The target was the Veg protein from Clostridium.

Target sequence: MELNKTIATIKKDIQNHLGEKVTLKANGGRKKILVNDGVIESVHPSIFVVRLENDTQRTVTYSYSDVLTKTVLLYYPV

Starting minibinder sequence: MSKEELLEIVDKIYEILDEIMFKNIERYIKKNPGATEEEKQEFYKKQSIKQREAFEVIEEELQRRLEEEDN

In silico complex, binder last:
């Protein structure tokens, strides 16, 4: 199935950026588009964790399916 | 419960929900062979939003625990 192949690609891409900066654009709530800069702190079988730069005591957790469905968009700096 | 145990639980829950979501997507495509790419993407988005809404409380608790990482 093409979806499982796409999830594996998304996971691999995120794993390749472990410990690196990322910009998150989350479309999780109506009227709330959150843009956060952070560092990919950990990668797990179904989820990944990003530690926010503007509040290093905070993290956010997303699943790879959130990326697949474009509920969260990831942008890596050059 | 430790942060690591909570993360493991959340990871397993998402794994199960992803499997359910993928089965729902496969069923949708099979029942709607004429669906456009736009219609399919809208269905995927609705599935992901439902999943996220169901776990909003769990995600907030996970975030709180990760923020309290200090000993």
């Amino acid at each position: 199935m093409e979806l499982n192949k796409t999830i594996a690609t998304i996971k691999k891409d995120i794993q390749n950026h472990l410990g690196e900066k990322v910009t998150l654009k989350a479309n999780g709530g109506r009227k709330k588009i959150l843009v956060n800069d952070g560092v990919i702190e950990s990668v797990h079988p179904s989820i990944f964790v990003v530690r926010l730069e503007n509040d290093t005591q905070r993290t956010v957790t997303y699943s790879y399916s959130d990326v697949l469905t474009k509920t969260v968009l990831l942008y890596y700096p050059v | 419960m430790s942060k690591e145990e909570l993360l493991e639980i959340v990871d397993k829950i998402y794994e199960i929900l992803d499997e359910i979501m993928f089965k729902n997507i496969e069923r949708y495509i099979k029942k709607n062979p004429g669906a456009t790419e736009e219609e399919k993407q809208e269905f995927y988005k609705k599935q992901s939003i439902k999943q996220r809404e169901a776990f909003e409380v769990i995600e907030e608790e996970l975030q709180r625990r990760l923020e309290e990482e200090d000993n």

All structures and binding effects described here were predicted by computation, and none was measured.

## Variant 1: Y44M/L66Y

In the starting binder, Tyr44 only grazed target Thr69, and Leu66 rested against target Thr59. Given Y44M/L66Y, the binder was predicted to bind better, and this variant became the parent, the design on which further replacements were made. Met44 lay against target Leu68 and Thr69, Tyr66 reached target Val49 as well as Thr59, and binder Gln41 gained a hydrogen bond to the target's Thr69 backbone. Fuller packing at either site may have helped.

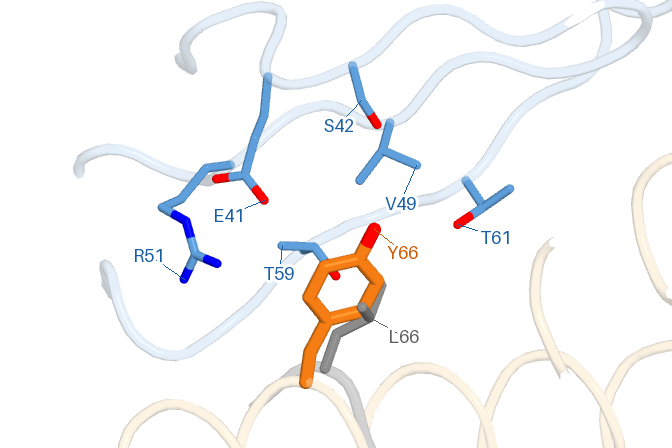
L66Y near target Val49 and Thr59, with the old side chain in gray, the new one in orange and target residues in blue. Only one of the repeated predictions is pictured each time, with dashes for its possible hydrogen bonds; the text goes by what most predictions agree on, which may be fewer bonds.

## Variant 2: E15Y/S48E

The parent's Glu15 brushed target Ser46, while its Ser48 hydrogen-bonded to target Asp66, Thr69 and Thr71. The predicted effect of E15Y/S48E on affinity was detrimental, so the parent was kept. Tyr15 remained marginal. Glu48 bonded to target Ser65 in place of the former partners and brought its negative charge close to target Asp66, a likely source of repulsion.

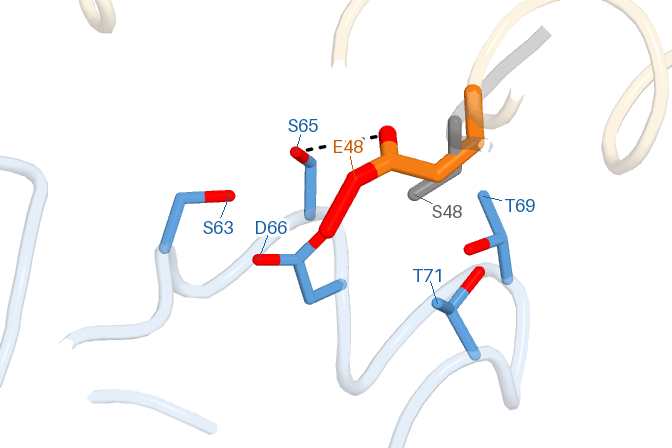
S48E among target Ser65, Asp66, Thr69 and Thr71.

## Variant 3: F22S/E59D/Y66F

Binder Phe22 nestled against target Leu3, Ile7 and Leu68, Glu59 skimmed target Thr61, and Tyr66 covered target Val49 and Thr59. Modelled against the target, F22S/E59D/Y66F showed a loss in affinity and was dropped. Asp59 stayed peripheral, and neither Ser22 nor Phe66 held a lasting contact. A small polar serine cannot cover a hydrophobic patch as a phenyl ring does, which probably contributed.

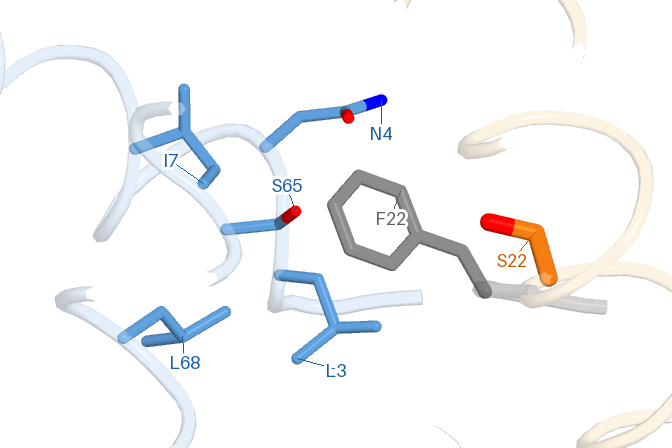
F22S facing target Leu3, Ile7 and Leu68.

## Variant 4: D11Y/F22M

Binder Asp11 lay along target Pro45, Ser46 and Ile47, hydrogen-bonding to the backbone of the latter two, and Phe22 met target Leu3, Ile7 and Leu68. With D11Y/F22M, predicted binding moved in neither direction, and the parent stayed. Tyr11 traded the hydrogen bonds for packing against target His44, Ile47 and Val49, while Met22 retained only target Leu3. Binder Glu15 now touched target Pro45 and Ser46, so new packing may have offset the losses.

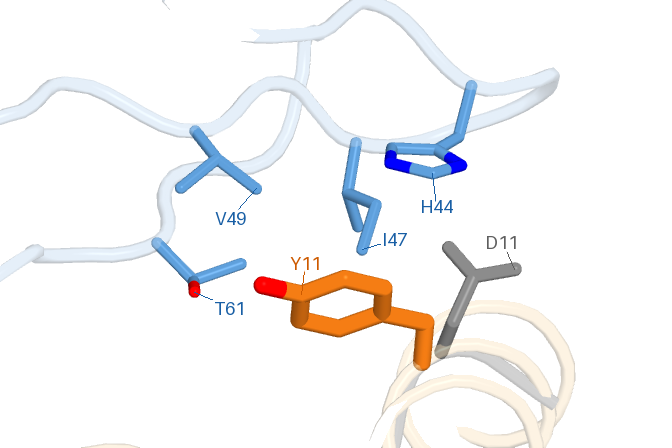
D11Y near target His44, Ile47 and Val49, with the old binder laid onto the new pose.

## Variant 5: Y14R/E53D/Q63M

Binder Tyr14 leaned on target Ile47 and Ser63, Glu53 had no regular partner, and Gln63 hydrogen-bonded to target Gln57 and Thr59. Given Y14R/E53D/Q63M, the binder was expected to bind no differently, and the variant was not kept. Arg14 preserved the packing and added a hydrogen bond to target Ser65 and a salt bridge to target Asp66. Asp53 grazed target Arg30, and Met63 lost contact. A gain at binder position 14 may have been cancelled at 63.

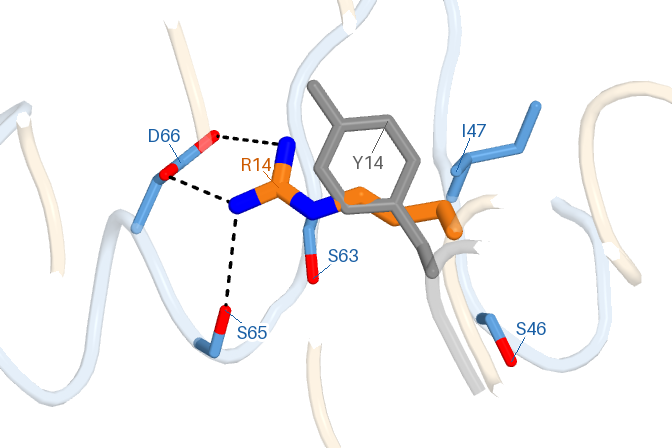
Y14R beside target Ile47, Ser63, Ser65 and Asp66.

## Variant 6: D11E/E67Q

The parent's Asp11 held the target backbone at Ser46 and Ile47, and its Glu67 touched target Gln57. The computed effect of D11E/E67Q on affinity was unfavorable, leaving the parent in place. Glu11 kept the bond to target Ser46 but not to Ile47, and Gln67 disengaged. The longer acid may have fitted this backbone less well, though the two replacements were not separated.

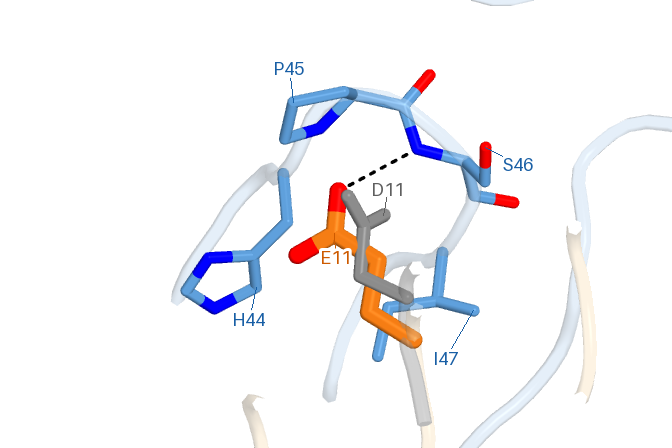
D11E at target Pro45, Ser46 and Ile47.

## Variant 7: K45H/L62T

Binder Lys45 lightly touched target Asn27, Thr69, Lys70 and Thr71, and Leu62 sat against target Thr61. Assessed against the target, K45H/L62T gave no real change in predicted affinity and was set aside. His45 settled onto target Thr71, while Thr62 made no stable contact. Either the changes balanced or neither contact mattered much.

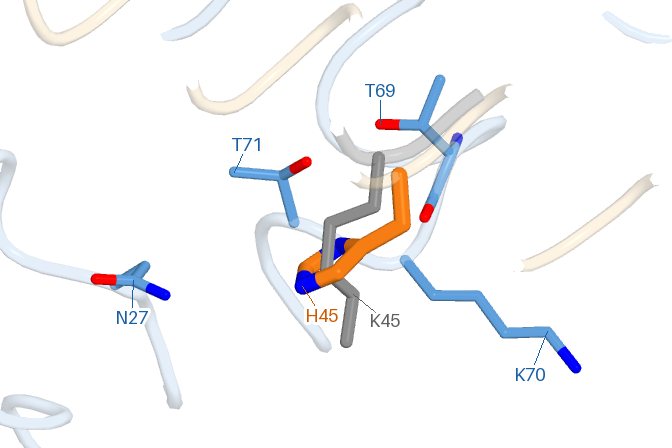
K45H near target Asn27, Thr69, Lys70 and Thr71.

## Variant 8: R52Y/Q63K/Y66S

Binder Arg52 formed a salt bridge with target Asp66, bonded to the target's Thr61 backbone and lay against its Tyr62. Binder Gln63 bonded to target Gln57 and Thr59, and Tyr66 covered target Val49 and Thr59. For R52Y/Q63K/Y66S, the predicted direction of binding was downward, and the parent was retained. Tyr52 kept only the contact with target Tyr62, while Lys63 and Ser66 held none. Losing the charge pair was a plausible cost, alongside the lost hydrogen bonds and packing.

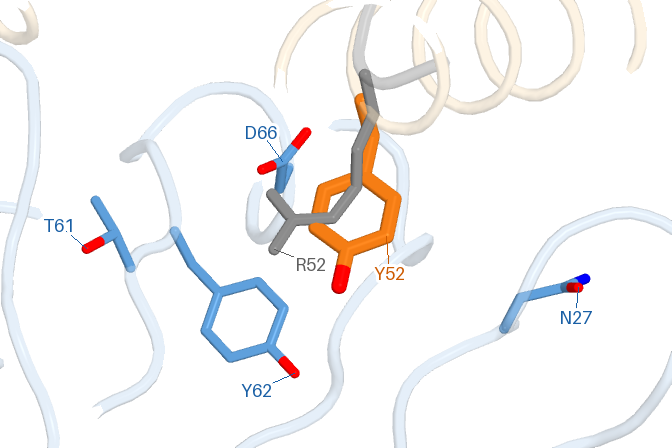
R52Y beside target Thr61, Tyr62 and Asp66.

## Variant 9: I9K/M21L/Q63R

Binder Ile9 had no consistent target contact, Met21 brushed target Ser65 and Thr69, and Gln63 bonded to target Gln57 and Thr59. A binder carrying I9K/M21L/Q63R was predicted to bind much like the parent, which stayed. Lys9 and Leu21 engaged no more than their predecessors. Arg63 bonded to the target's Thr59 backbone but sat near the like charge of target Arg58, apparently at little net cost.

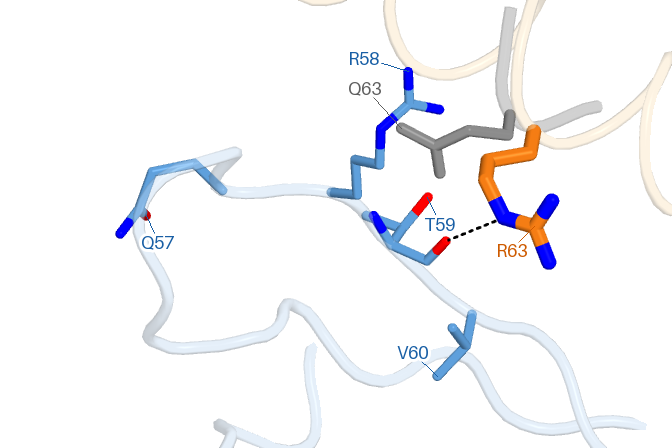
Q63R alongside target Gln57, Arg58 and Thr59.

## Variant 10: L7I/Q63R

The parent's Leu7 skimmed target His44, Ile47 and Val49, and its Gln63 ran along target Gln57, Arg58 and Thr59. No effect on affinity was expected from L7I/Q63R, and neither replacement was kept. Ile7 met target His44, while Arg63 had no settled partner. This suggested that the bonds of binder Gln63 were dispensable, weakening the idea of a cancellation in variant 5.

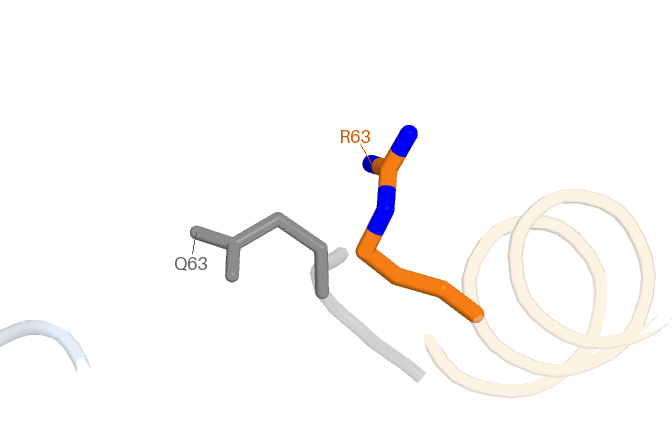
Q63R, with the old binder laid onto the new pose and no target residue close enough to draw.

## Variant 11: Y14L/E59F

Binder Tyr14 rested on target Ile47 and Ser63, and Glu59 just reached target Thr61. Modelled against the target, Y14L/E59F showed a large loss in affinity and was discarded. The binder could not be placed reliably on the target, so there were no contacts to explain the loss or assign it to either replacement.

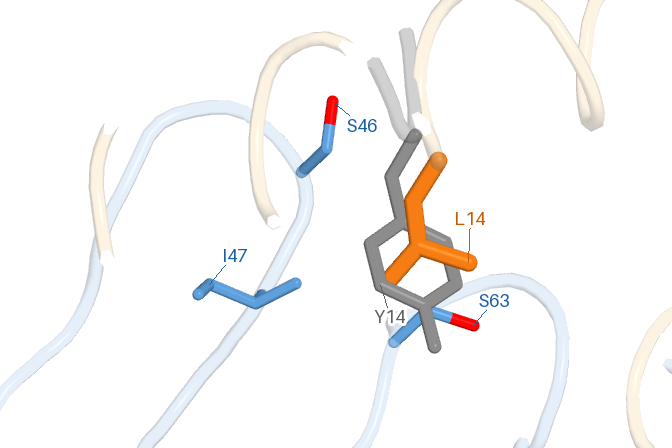
Y14L with target Ser46, Ile47 and Ser63.

## Variant 12: I25F/M44L

Binder Ile25 touched target Leu3, and Met44 lay on target Leu68 and Thr69. Predicted binding with I25F/M44L stayed about level, and the parent was unchanged. Phe25 still met target Leu3, Leu44 kept only target Thr69, and binder Phe22 slipped off target Ile7 and Leu68. The region seemed to tolerate some reshuffling among hydrophobic side chains.

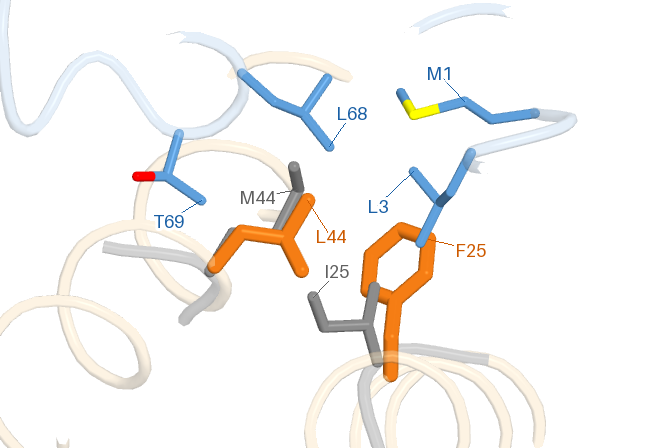
I25F/M44L near target Leu3, Leu68 and Thr69.

## Variant 13: Y14R/S48G

The parent's Tyr14 sat against target Ile47 and Ser63, and its Ser48 bonded to target Asp66, Thr69 and Thr71. Given Y14R/S48G, the binder was predicted to bind better, making this the new parent.

Arg14 again added a bond to target Ser65 and a salt bridge to target Asp66. Gly48 gave up the serine's bonds, but the backbone of binder Ile49 now bonded to target Thr71, and binder Asp18 to target Ser63. Glycine may have let the helix approach more closely while arginine complemented the target's acid. Since Y14R brought no net gain in variant 5, its benefit may have depended on the accompanying replacements.

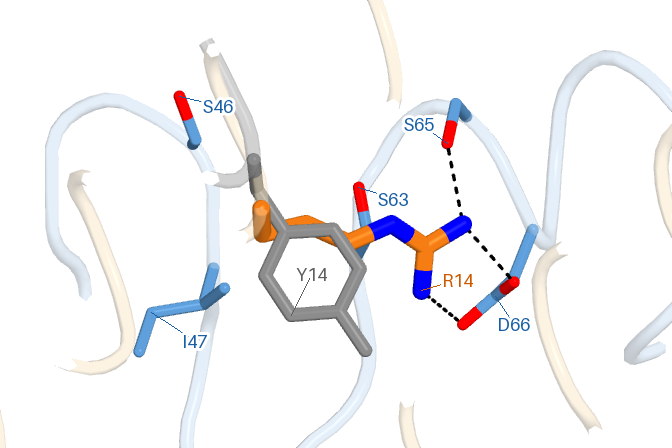
Y14R with target Ile47, Ser63, Ser65 and Asp66.

## Variant 14: D11T/M44N

Binder Asp11 bonded to the target backbone at Ser46 and Ile47, and Met44 contacted target Leu68. The predicted effect of D11T/M44N on affinity was strongly detrimental, and the parent stood. Thr11 retained only packing against target Ile47, and Asn44 scarcely reached target Thr69. Binder Phe22 and Ile25 also lost hydrophobic contacts. Weakening a polar anchor and a nonpolar patch together probably explained the size of the drop.

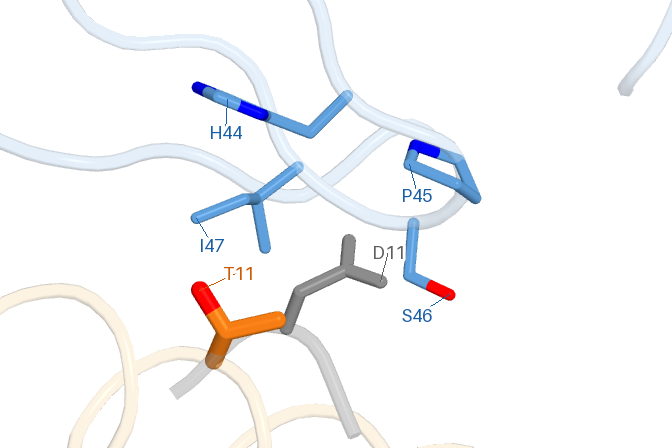
D11T beside target Pro45, Ser46 and Ile47.

## Variant 15: I29F/E67D

Neither Ile29 nor Glu67 of this parent made lasting contact with the target. Assessed against it, I29F/E67D gave a gain in predicted affinity and became the parent. Phe29 and Asp67 were equally unengaged, so the contacts did not explain the improvement.

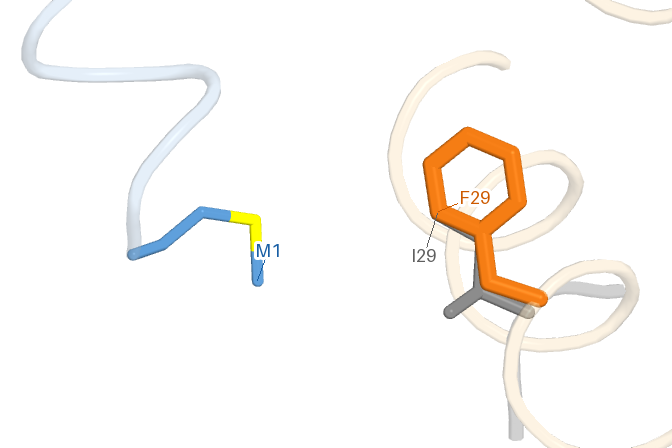
I29F with target Met1.

## Variant 16: K3F/N71Q

Lys3 and Asn71, at opposite ends of the binder's sequence, had no regular target partners. With K3F/N71Q, predicted binding went sharply downward, and the variant was dropped. Phe3 grazed target Thr59, and Gln71 remained free. Binder Ile49 lost its bond to target Thr71 and binder Phe55 left target Thr61, but packing was gained elsewhere, and these shifts did not clearly account for so large a loss.

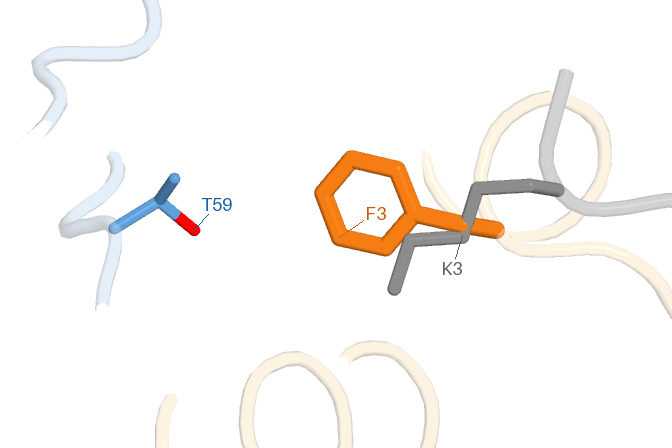
K3F near target Thr59.

## Variant 17: L7I/E26M

Binder Leu7 now rested on target His44, and Glu26 brushed target Leu3. With L7I/E26M, the binder was expected to bind about as well as before, so the parent remained. Ile7 preserved the contact with target His44, and Met26 settled against target Leu3. Extra packing at this edge apparently added little.

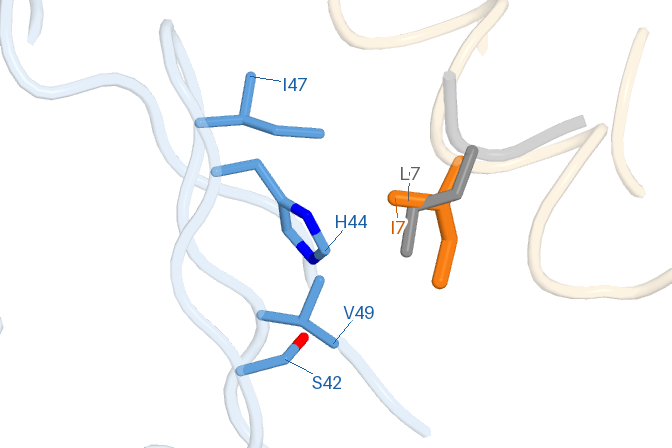
L7I among target His44, Ile47 and Val49.

## Variant 18: D11E/R14T/F55N

Binder Asp11 held the target backbone at Ser46 and Ile47, Arg14 bonded to target Ser65 and Asp66, and Phe55 lay on target Thr61. The computed effect of D11E/R14T/F55N on affinity was detrimental, and the parent was kept. This time Glu11 preserved the backbone bonds. Thr14 touched target Ser46 and Ile47 without the arginine's polar links, and Asn55 lost contact, making these two replacements the likelier causes.

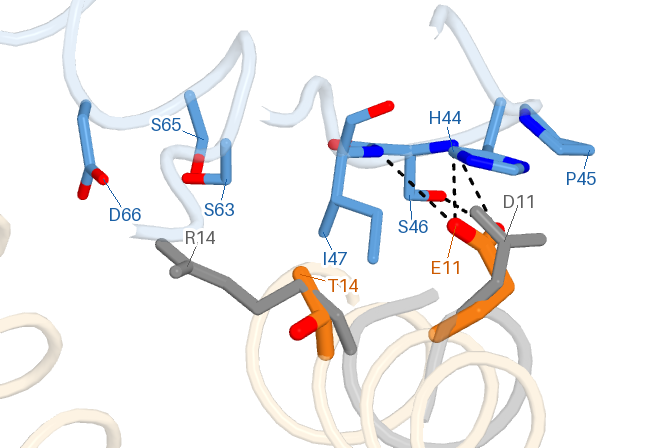
D11E/R14T near target Ser46, Ile47, Ser65 and Asp66.

## Variant 19: K3F/E53A/Q63R

In this parent, Lys3 and Gln63 had no stable target contacts, and Glu53 skimmed target Gly29. Modelled against the target, K3F/E53A/Q63R showed a gain in affinity and was adopted. Arg63 hydrogen-bonded to target Thr59 and Thr61, while Phe3 only grazed target Thr59 and Ala53 had no partner. The new bonds were a plausible reason, but context seemed to matter: Q63R had appeared in neutral variants, and K3F in a much poorer one.

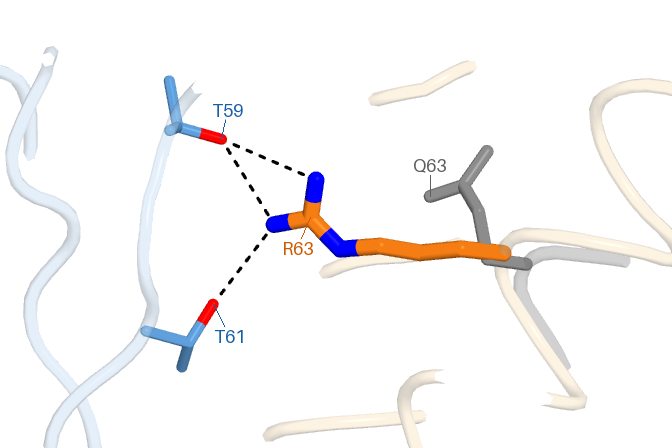
Q63R beside target Thr59 and Thr61.

## The final design

Variant 19 was the best overall, with a confidently modelled interface and far better predicted binding than the start. It carried K3F/Y14R/I29F/Y44M/S48G/E53A/Q63R/L66Y/E67D.

Final sequence: MSFEELLEIVDKIREILDEIMFKNIERYFKKNPGATEEEKQEFMKKQGIKQRAAFEVIEEELRRRYDEEDN

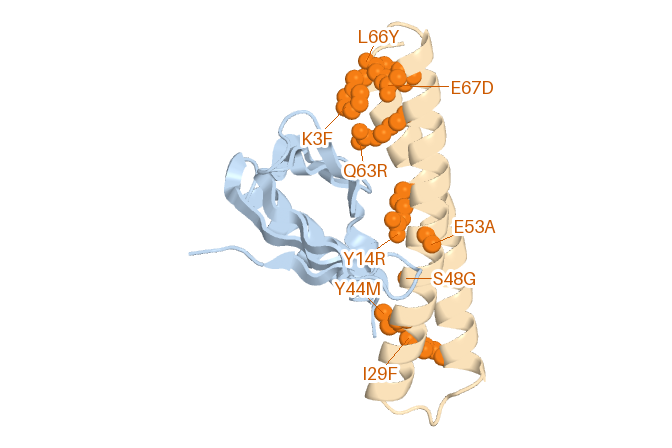
The final complex, with the target in pale blue, the binder in pale orange and side chains that differ from the start as orange spheres.

## What the target wanted from a binder

Replacements always came in groups, so preferences at single positions were inferred. On the binder's first helix, the predictions favored Asp11 for bonding to the target backbone at Ser46 and Ile47, although tyrosine was tolerated once. They favored a long, positive Arg14 reaching target Ser65 and Asp66, with binder Asp18 bonding to target Ser63 and Ser65. Large hydrophobic side chains suited the target's Leu3, Ile7 and Leu68 patch, which binder Phe22 covered with help from Met44 on the second helix.

Elsewhere on that helix, they favored a very small residue at position 48 and Arg52 as another partner for target Asp66. Binder Phe55 supplied packing against target Thr61, while Glu59 and Arg63 supplied hydrogen bonds to the same strand.

The predictions argued against an acid at binder position 48, close to target Asp66, and against small polar residues at binder positions 22, 44 and 55. Variants with threonine or glutamate at binder position 11, leucine or threonine at 14, or tyrosine at 52 were also predicted to bind worse.